Designing a nanobody against a Granulicella XRE-family regulator

The surface this nanobody covers is made of helices and an adjoining loop, where nonpolar side chains lie among charged residues and exposed backbone. It belongs to a Granulicella transcriptional regulator with an XRE-family helix-turn-helix domain. The structures and binding effects that follow may be plausible, but all are computed and none is measured.

Target sequence: MNDLRKRNSHAKPHQDVSTRFGQRIKELRTQRNLTQVGMAREFGINRSYISQLERGRKSVSLNTIEILALGLKLSIAELLSGI

Starting nanobody: QVQLQESGGGVVGPGGSLRLACAFSGRLSSKYVFAWFRQTPGEERDFVAAIHPEIDFTSYGDFVEGRFTITRDNAKNTVNLQMNFLKPEDTADYYCAAWELGRAARNLDYWGQGTQVTVSS

Numbering is sequential along each chain, rather than by an antibody scheme, and every mutation is in the binder. At the start, the binder's CDR2 loop lies across target F43 to N46 and the helix bearing N63 and I67, while CDR3 reaches target E42, L70 and K73. Each design is built from the current lead and compared with it.

What happens with K31->Y in CDR1 and I55->V in CDR2? Result: the design ranks better and becomes the current lead. Y31 rests against target L70, which the lysine only grazes, and a ring plausibly covers leucine better. The smaller V55 gives up packing against target N63 but keeps its backbone hydrogen bond there and its contacts with E66 and I67. Neither mutation can be credited alone.

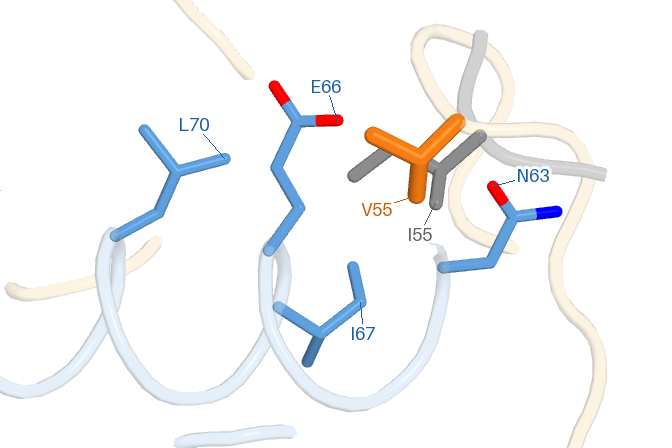
I55->V near target N63, E66, I67 and L70, with the old side chain gray, the new one orange and target residues blue. The close-ups each come from a single predicted structure, whose polar contacts are dashed; the text follows the consensus of the predictions, so the two can differ.

How do Y31->E, F57->W and S59->M fare together? Result: they are strongly disfavored by the calculation, and no reliable binding arrangement emerges. An acid replaces the ring on target L70, while larger side chains replace F57, against target T64 and I67, and S59, against I45. Either charge or crowding could be responsible.

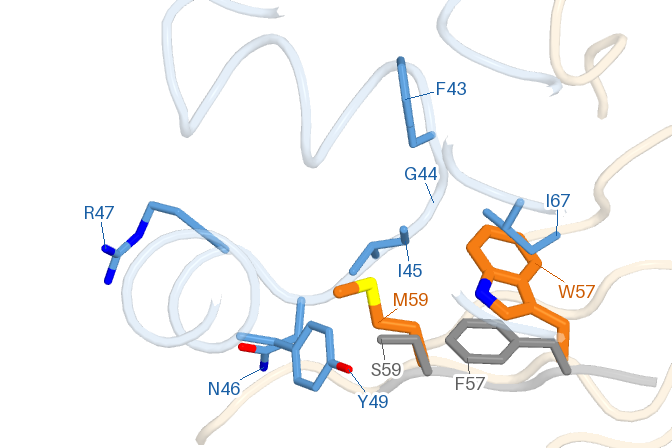
S59->M and F57->W, overlaid on the earlier pose, near target G44, I45, N46 and I67.

What about H52->L and F57->N in CDR2, with R103->H in CDR3? Result: this design ranks far worse, and its placement is uncertain. H52 hydrogen-bonds to the backbone of target F43, which a leucine side chain cannot do, and asparagine offers target I67 less nonpolar surface than F57. R103 has no consistent contact to lose.

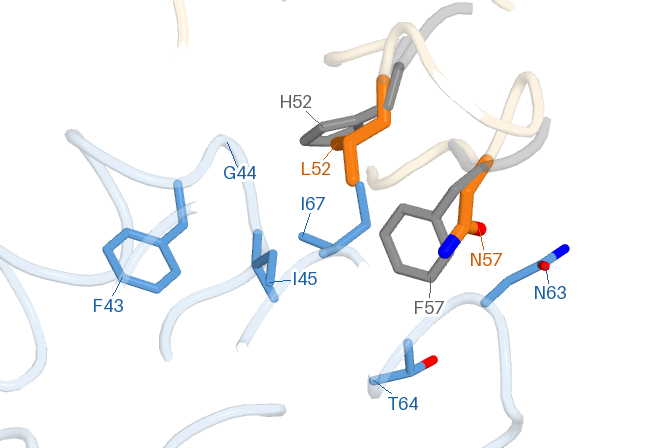
H52->L and F57->N, overlaid on the earlier pose, near target F43, G44, T64 and I67.

Suppose we make H52->Y and V55->I? Result: the pair is expected to hurt considerably. Y52 keeps the bond to target F43 but leaves G44, I55 touches only target I67, and binder D62 loses its bond to target S48. Since I55 bonds to target N63 in the starting design, the larger ring may be displacing the loop.

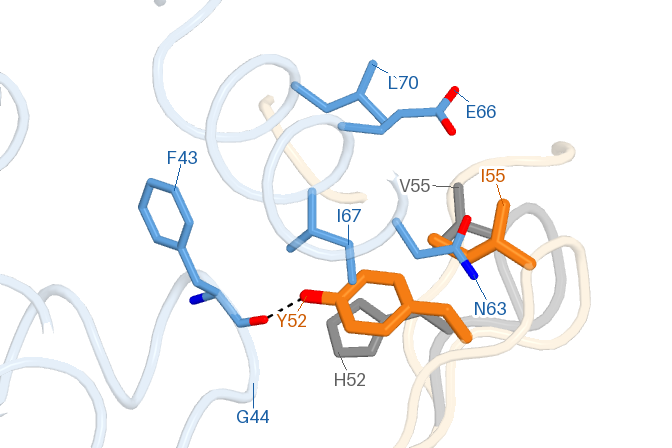
H52->Y and V55->I near target F43, G44, N63 and I67.

What follows from H52->N, E54->R and F57->Q, all in CDR2? Result: the calculation strongly favors this design, which becomes the current lead.

The binder shifts its seat. N52 keeps the bond to the backbone of target F43 and adds a backbone-to-backbone bond with G44. Where E54 has no lasting contact, R54 hydrogen-bonds to target N63 and lies along I67. Q57 trades the phenylalanine's contacts with target T64 and I67 for I45 and Y49, and bonds to the backbone of N46. Amides suit exposed backbone because they both donate and accept hydrogen bonds, though the credit belongs to the set.

Elsewhere, Y31 gains a bond to target E66 and V33 meets target F43. Binder F37 leaves target R41, A50 draws back from G44, and V55 loses its backbone bond to N63.

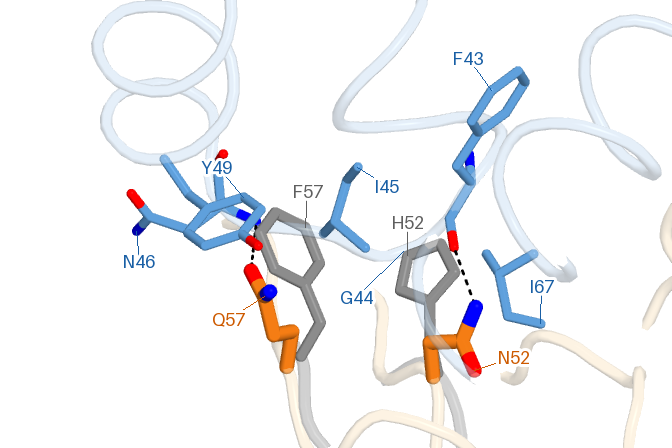
H52->N and F57->Q, with the old binder overlaid on the new pose, near target F43, G44, N46 and Y49.

Where do R54->E and Q57->F, with N107->A in CDR3, take us? Result: the design ranks much worse, with no dependable pose. N107 has no regular contact, so the likelier losses are R54's bond to target N63 and Q57's bond to N46. N52 is still present, which suggests it is not sufficient by itself.

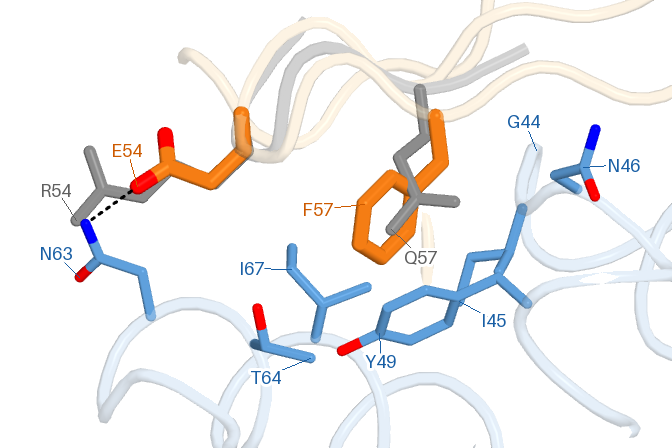
Q57->F and R54->E near target I45, N46, Y49 and N63.

What do A50->W and I51->Y do in CDR2? Result: they are predicted to be very harmful. Both original residues only skim target G44. W50 now presses on G44 and I45, while Y51 finds no stable partner. N52 gains a bond to target G44 and R54 a salt bridge to E66, but V33, V55 and Q57 lose packing against target F43, T64 and Y49, respectively. The bulk may pry neighboring contacts apart.

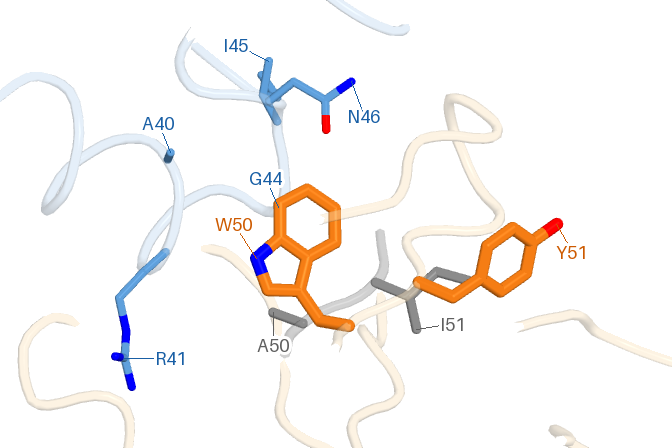
A50->W and I51->Y near target R41, G44 and I45.

How about Y31->F, T58->A and L101->F, one in each CDR? Result: the combination is expected to hurt badly. Lacking a hydroxyl, F31 loses target E66 and keeps only L70. F101 touches target I67, L70 and G71 but gives up the leucine's contact with F43. A58 preserves the backbone bond to target N46, and R54 gains a salt bridge to E66, so suspicion falls on the new rings.

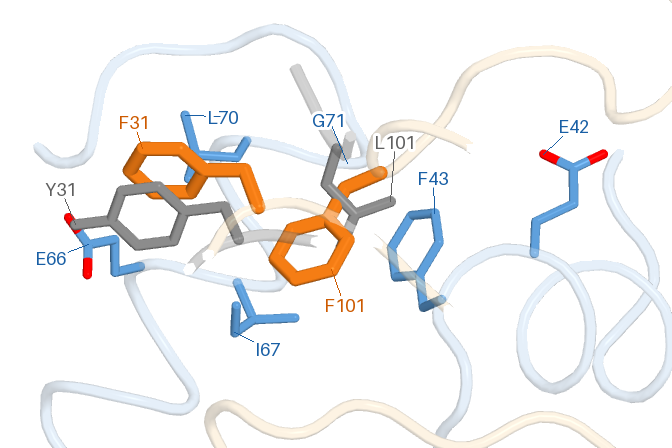
L101->F and Y31->F near target F43, E66, I67 and L70.

What if we make Y31->R, R54->K and R103->K? Result: the design ranks worse. R31 stays on target L70 but loses E66. K54 exchanges the hydrogen bond to target N63 for a salt bridge to E66, and K103 loses the backbone bond that R103 makes to target K73 in the current lead. The new charge pair apparently does not repay these losses.

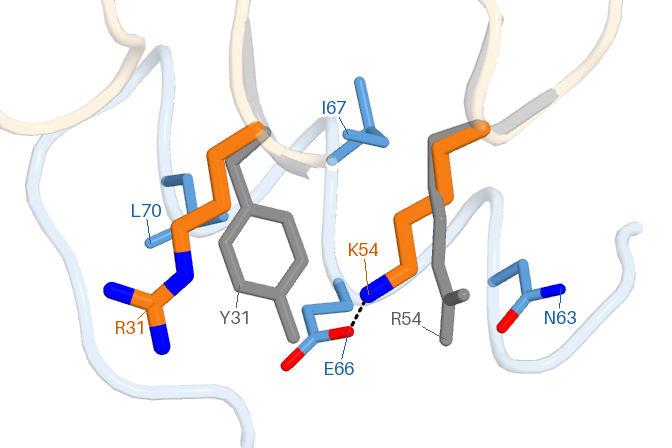
R54->K and Y31->R near target N63, E66, I67 and L70.

How does the binder respond to Y31->D, I51->L and T58->A? Result: the calculation strongly disfavors it and cannot place it with confidence. I51 is marginal to the interface, and T58 bonds through its backbone. The aspartate is the likeliest problem, since it removes the ring from target L70 and could repel E66.

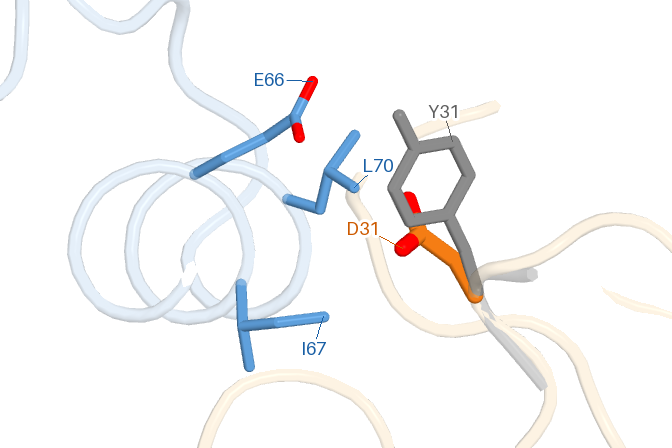
Y31->D, overlaid on the earlier pose, near target E66, I67 and L70.

What comes of I51->R, Q57->K and L101->R? Result: these mutations are predicted to be very harmful, and the pose is unresolved. Arginine would bring charge to the leucine's nonpolar site against target F43 and I67, and lysine lacks the amide that Q57 offers the backbone of target N46. I51 has little contact to lose.

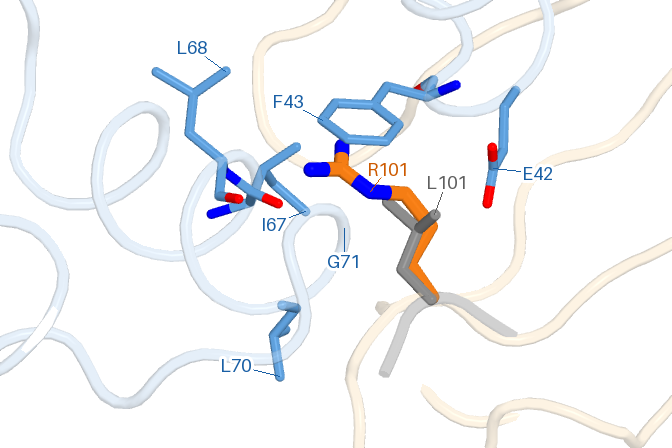
L101->R, overlaid on the earlier pose, near target F43, I67 and L70.

And R54->K, Q57->R and L101->H? Result: the design ranks far below the current lead, without a trustworthy pose. The residues replaced hold target N63, N46 and F43, respectively. A polar histidine may suit the nonpolar site at F43 and I67 poorly, but its share cannot be separated.

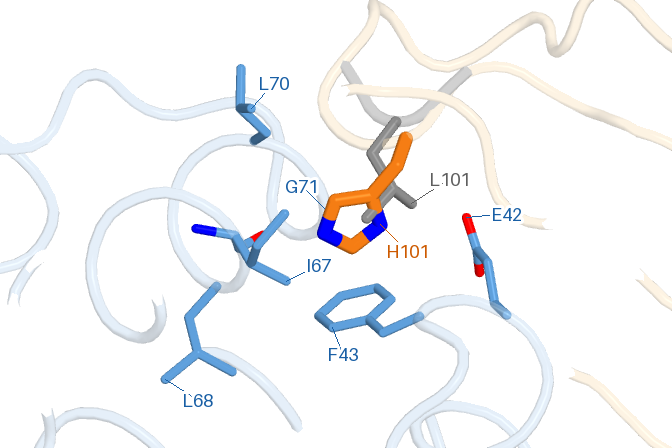
L101->H, overlaid on the earlier pose, near target F43, I67 and L70.

What is the effect of Y31->R and Q57->F, with L108->Y in CDR3? Result: they are expected to hurt greatly. R31 loses target E66 and only brushes L70. F57 touches target I45 and T64 but loses Y49 and the N46 bond, while position 108 stays out of steady contact. Despite new packing by N52, S59 and L101, the bonds from N52 to target F43 and R54 to N63 disappear, suggesting that the CDR2 contacts depend on one another.

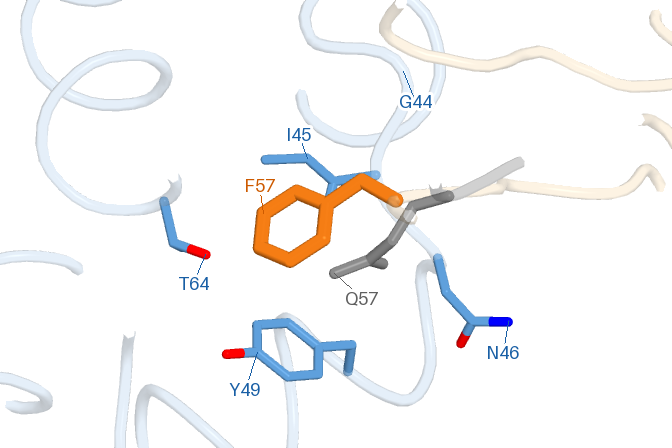
Q57->F near target I45, N46, Y49 and T64.

How do N52->D, S59->N and G102->A compare? Result: they rank far worse, leaving no credible pose. Aspartate resembles asparagine in shape, but its side chain cannot donate a hydrogen bond to a backbone carbonyl, as N52 presumably does at target F43. The other mutations enlarge S59, against target A40, and G102, whose backbone bonds to target L70.

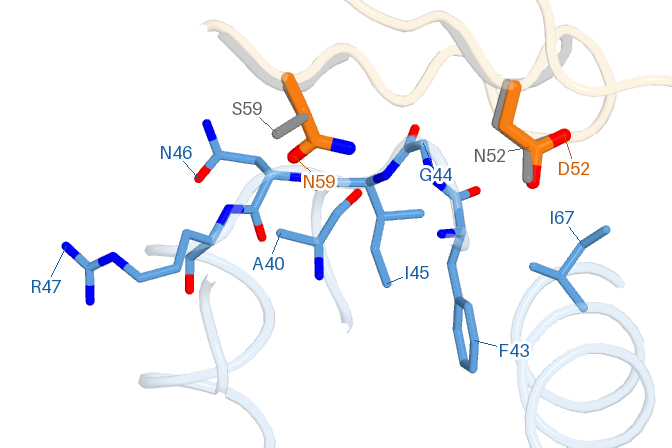
N52->D and S59->N, overlaid on the earlier pose, near target A40, F43 and G44.

What about Y31->H together with N52->D? Result: the pair is heavily disfavored by the calculation, with the binder's position left in doubt. The shorter histidine may not span target E66 and L70 as tyrosine does. D52 again suggests a missing donor at target F43, though it is never tested alone.

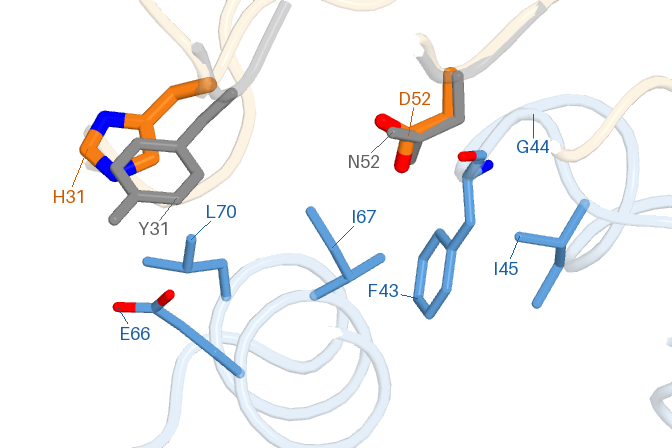
N52->D and Y31->H, overlaid on the earlier pose, near target F43, G44, E66 and L70.

What happens with S59->L and L101->F? Result: the design is predicted to suffer greatly. L59 extends the serine's contact with target A40 to R41 and G44, while F101 keeps target I67 but again loses F43. The binder shifts, V55 leaves target T64, and T58 loses its backbone bond to target N46. The larger side chains seem to unseat CDR2.

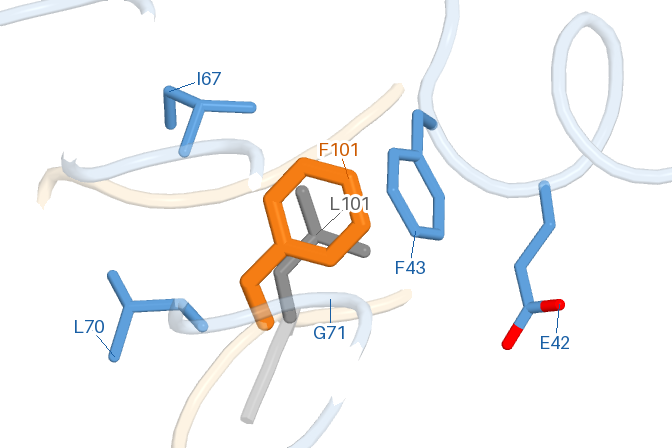
L101->F near target F43, I67 and L70.

The best design overall carries K31->Y, H52->N, E54->R, I55->V and F57->Q. It ranks far better than the start, and its interface is predicted with confidence.

Its sequence: QVQLQESGGGVVGPGGSLRLACAFSGRLSSYYVFAWFRQTPGEERDFVAAINPRVDQTSYGDFVEGRFTITRDNAKNTVNLQMNFLKPEDTADYYCAAWELGRAARNLDYWGQGTQVTVSS

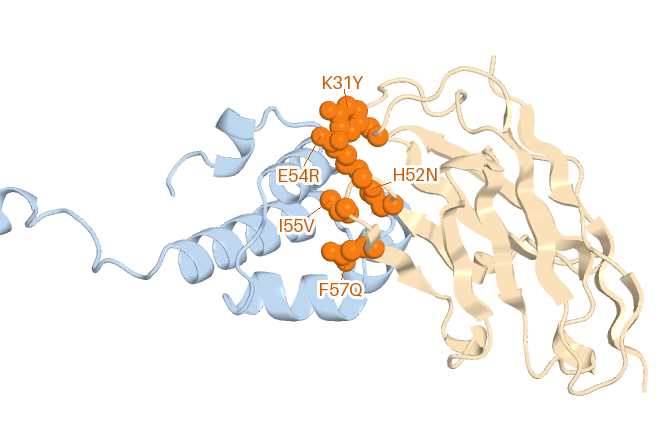
The whole final complex, with the target pale blue, the binder pale orange and side chains that differ from the start as orange spheres.

What does this target want from a binder? With the caution that these mutations are always tested in groups, the predictions favor polar recognition of its exposed backbone: a compact amide at binder 52 for target F43 and G44, glutamine at 57 for N46 and Y49, and the backbone of 58 paired with N46. Along the target helix, they favor tyrosine at binder 31 spanning E66 and L70, arginine at 54 reaching N63, and a modest nonpolar residue such as valine at 55. Leucine at binder 101 suits the nonpolar patch of target F43 and I67, while the backbone of binder 102 and 103 holds target L70 and K73.

The predictions argue against acids at binder 31, 52 and 54, against rings or positive charge at 57 and 101, and against extra bulk at 50 to 52 and 59, especially where it costs the hydrogen bonds to the target's backbone.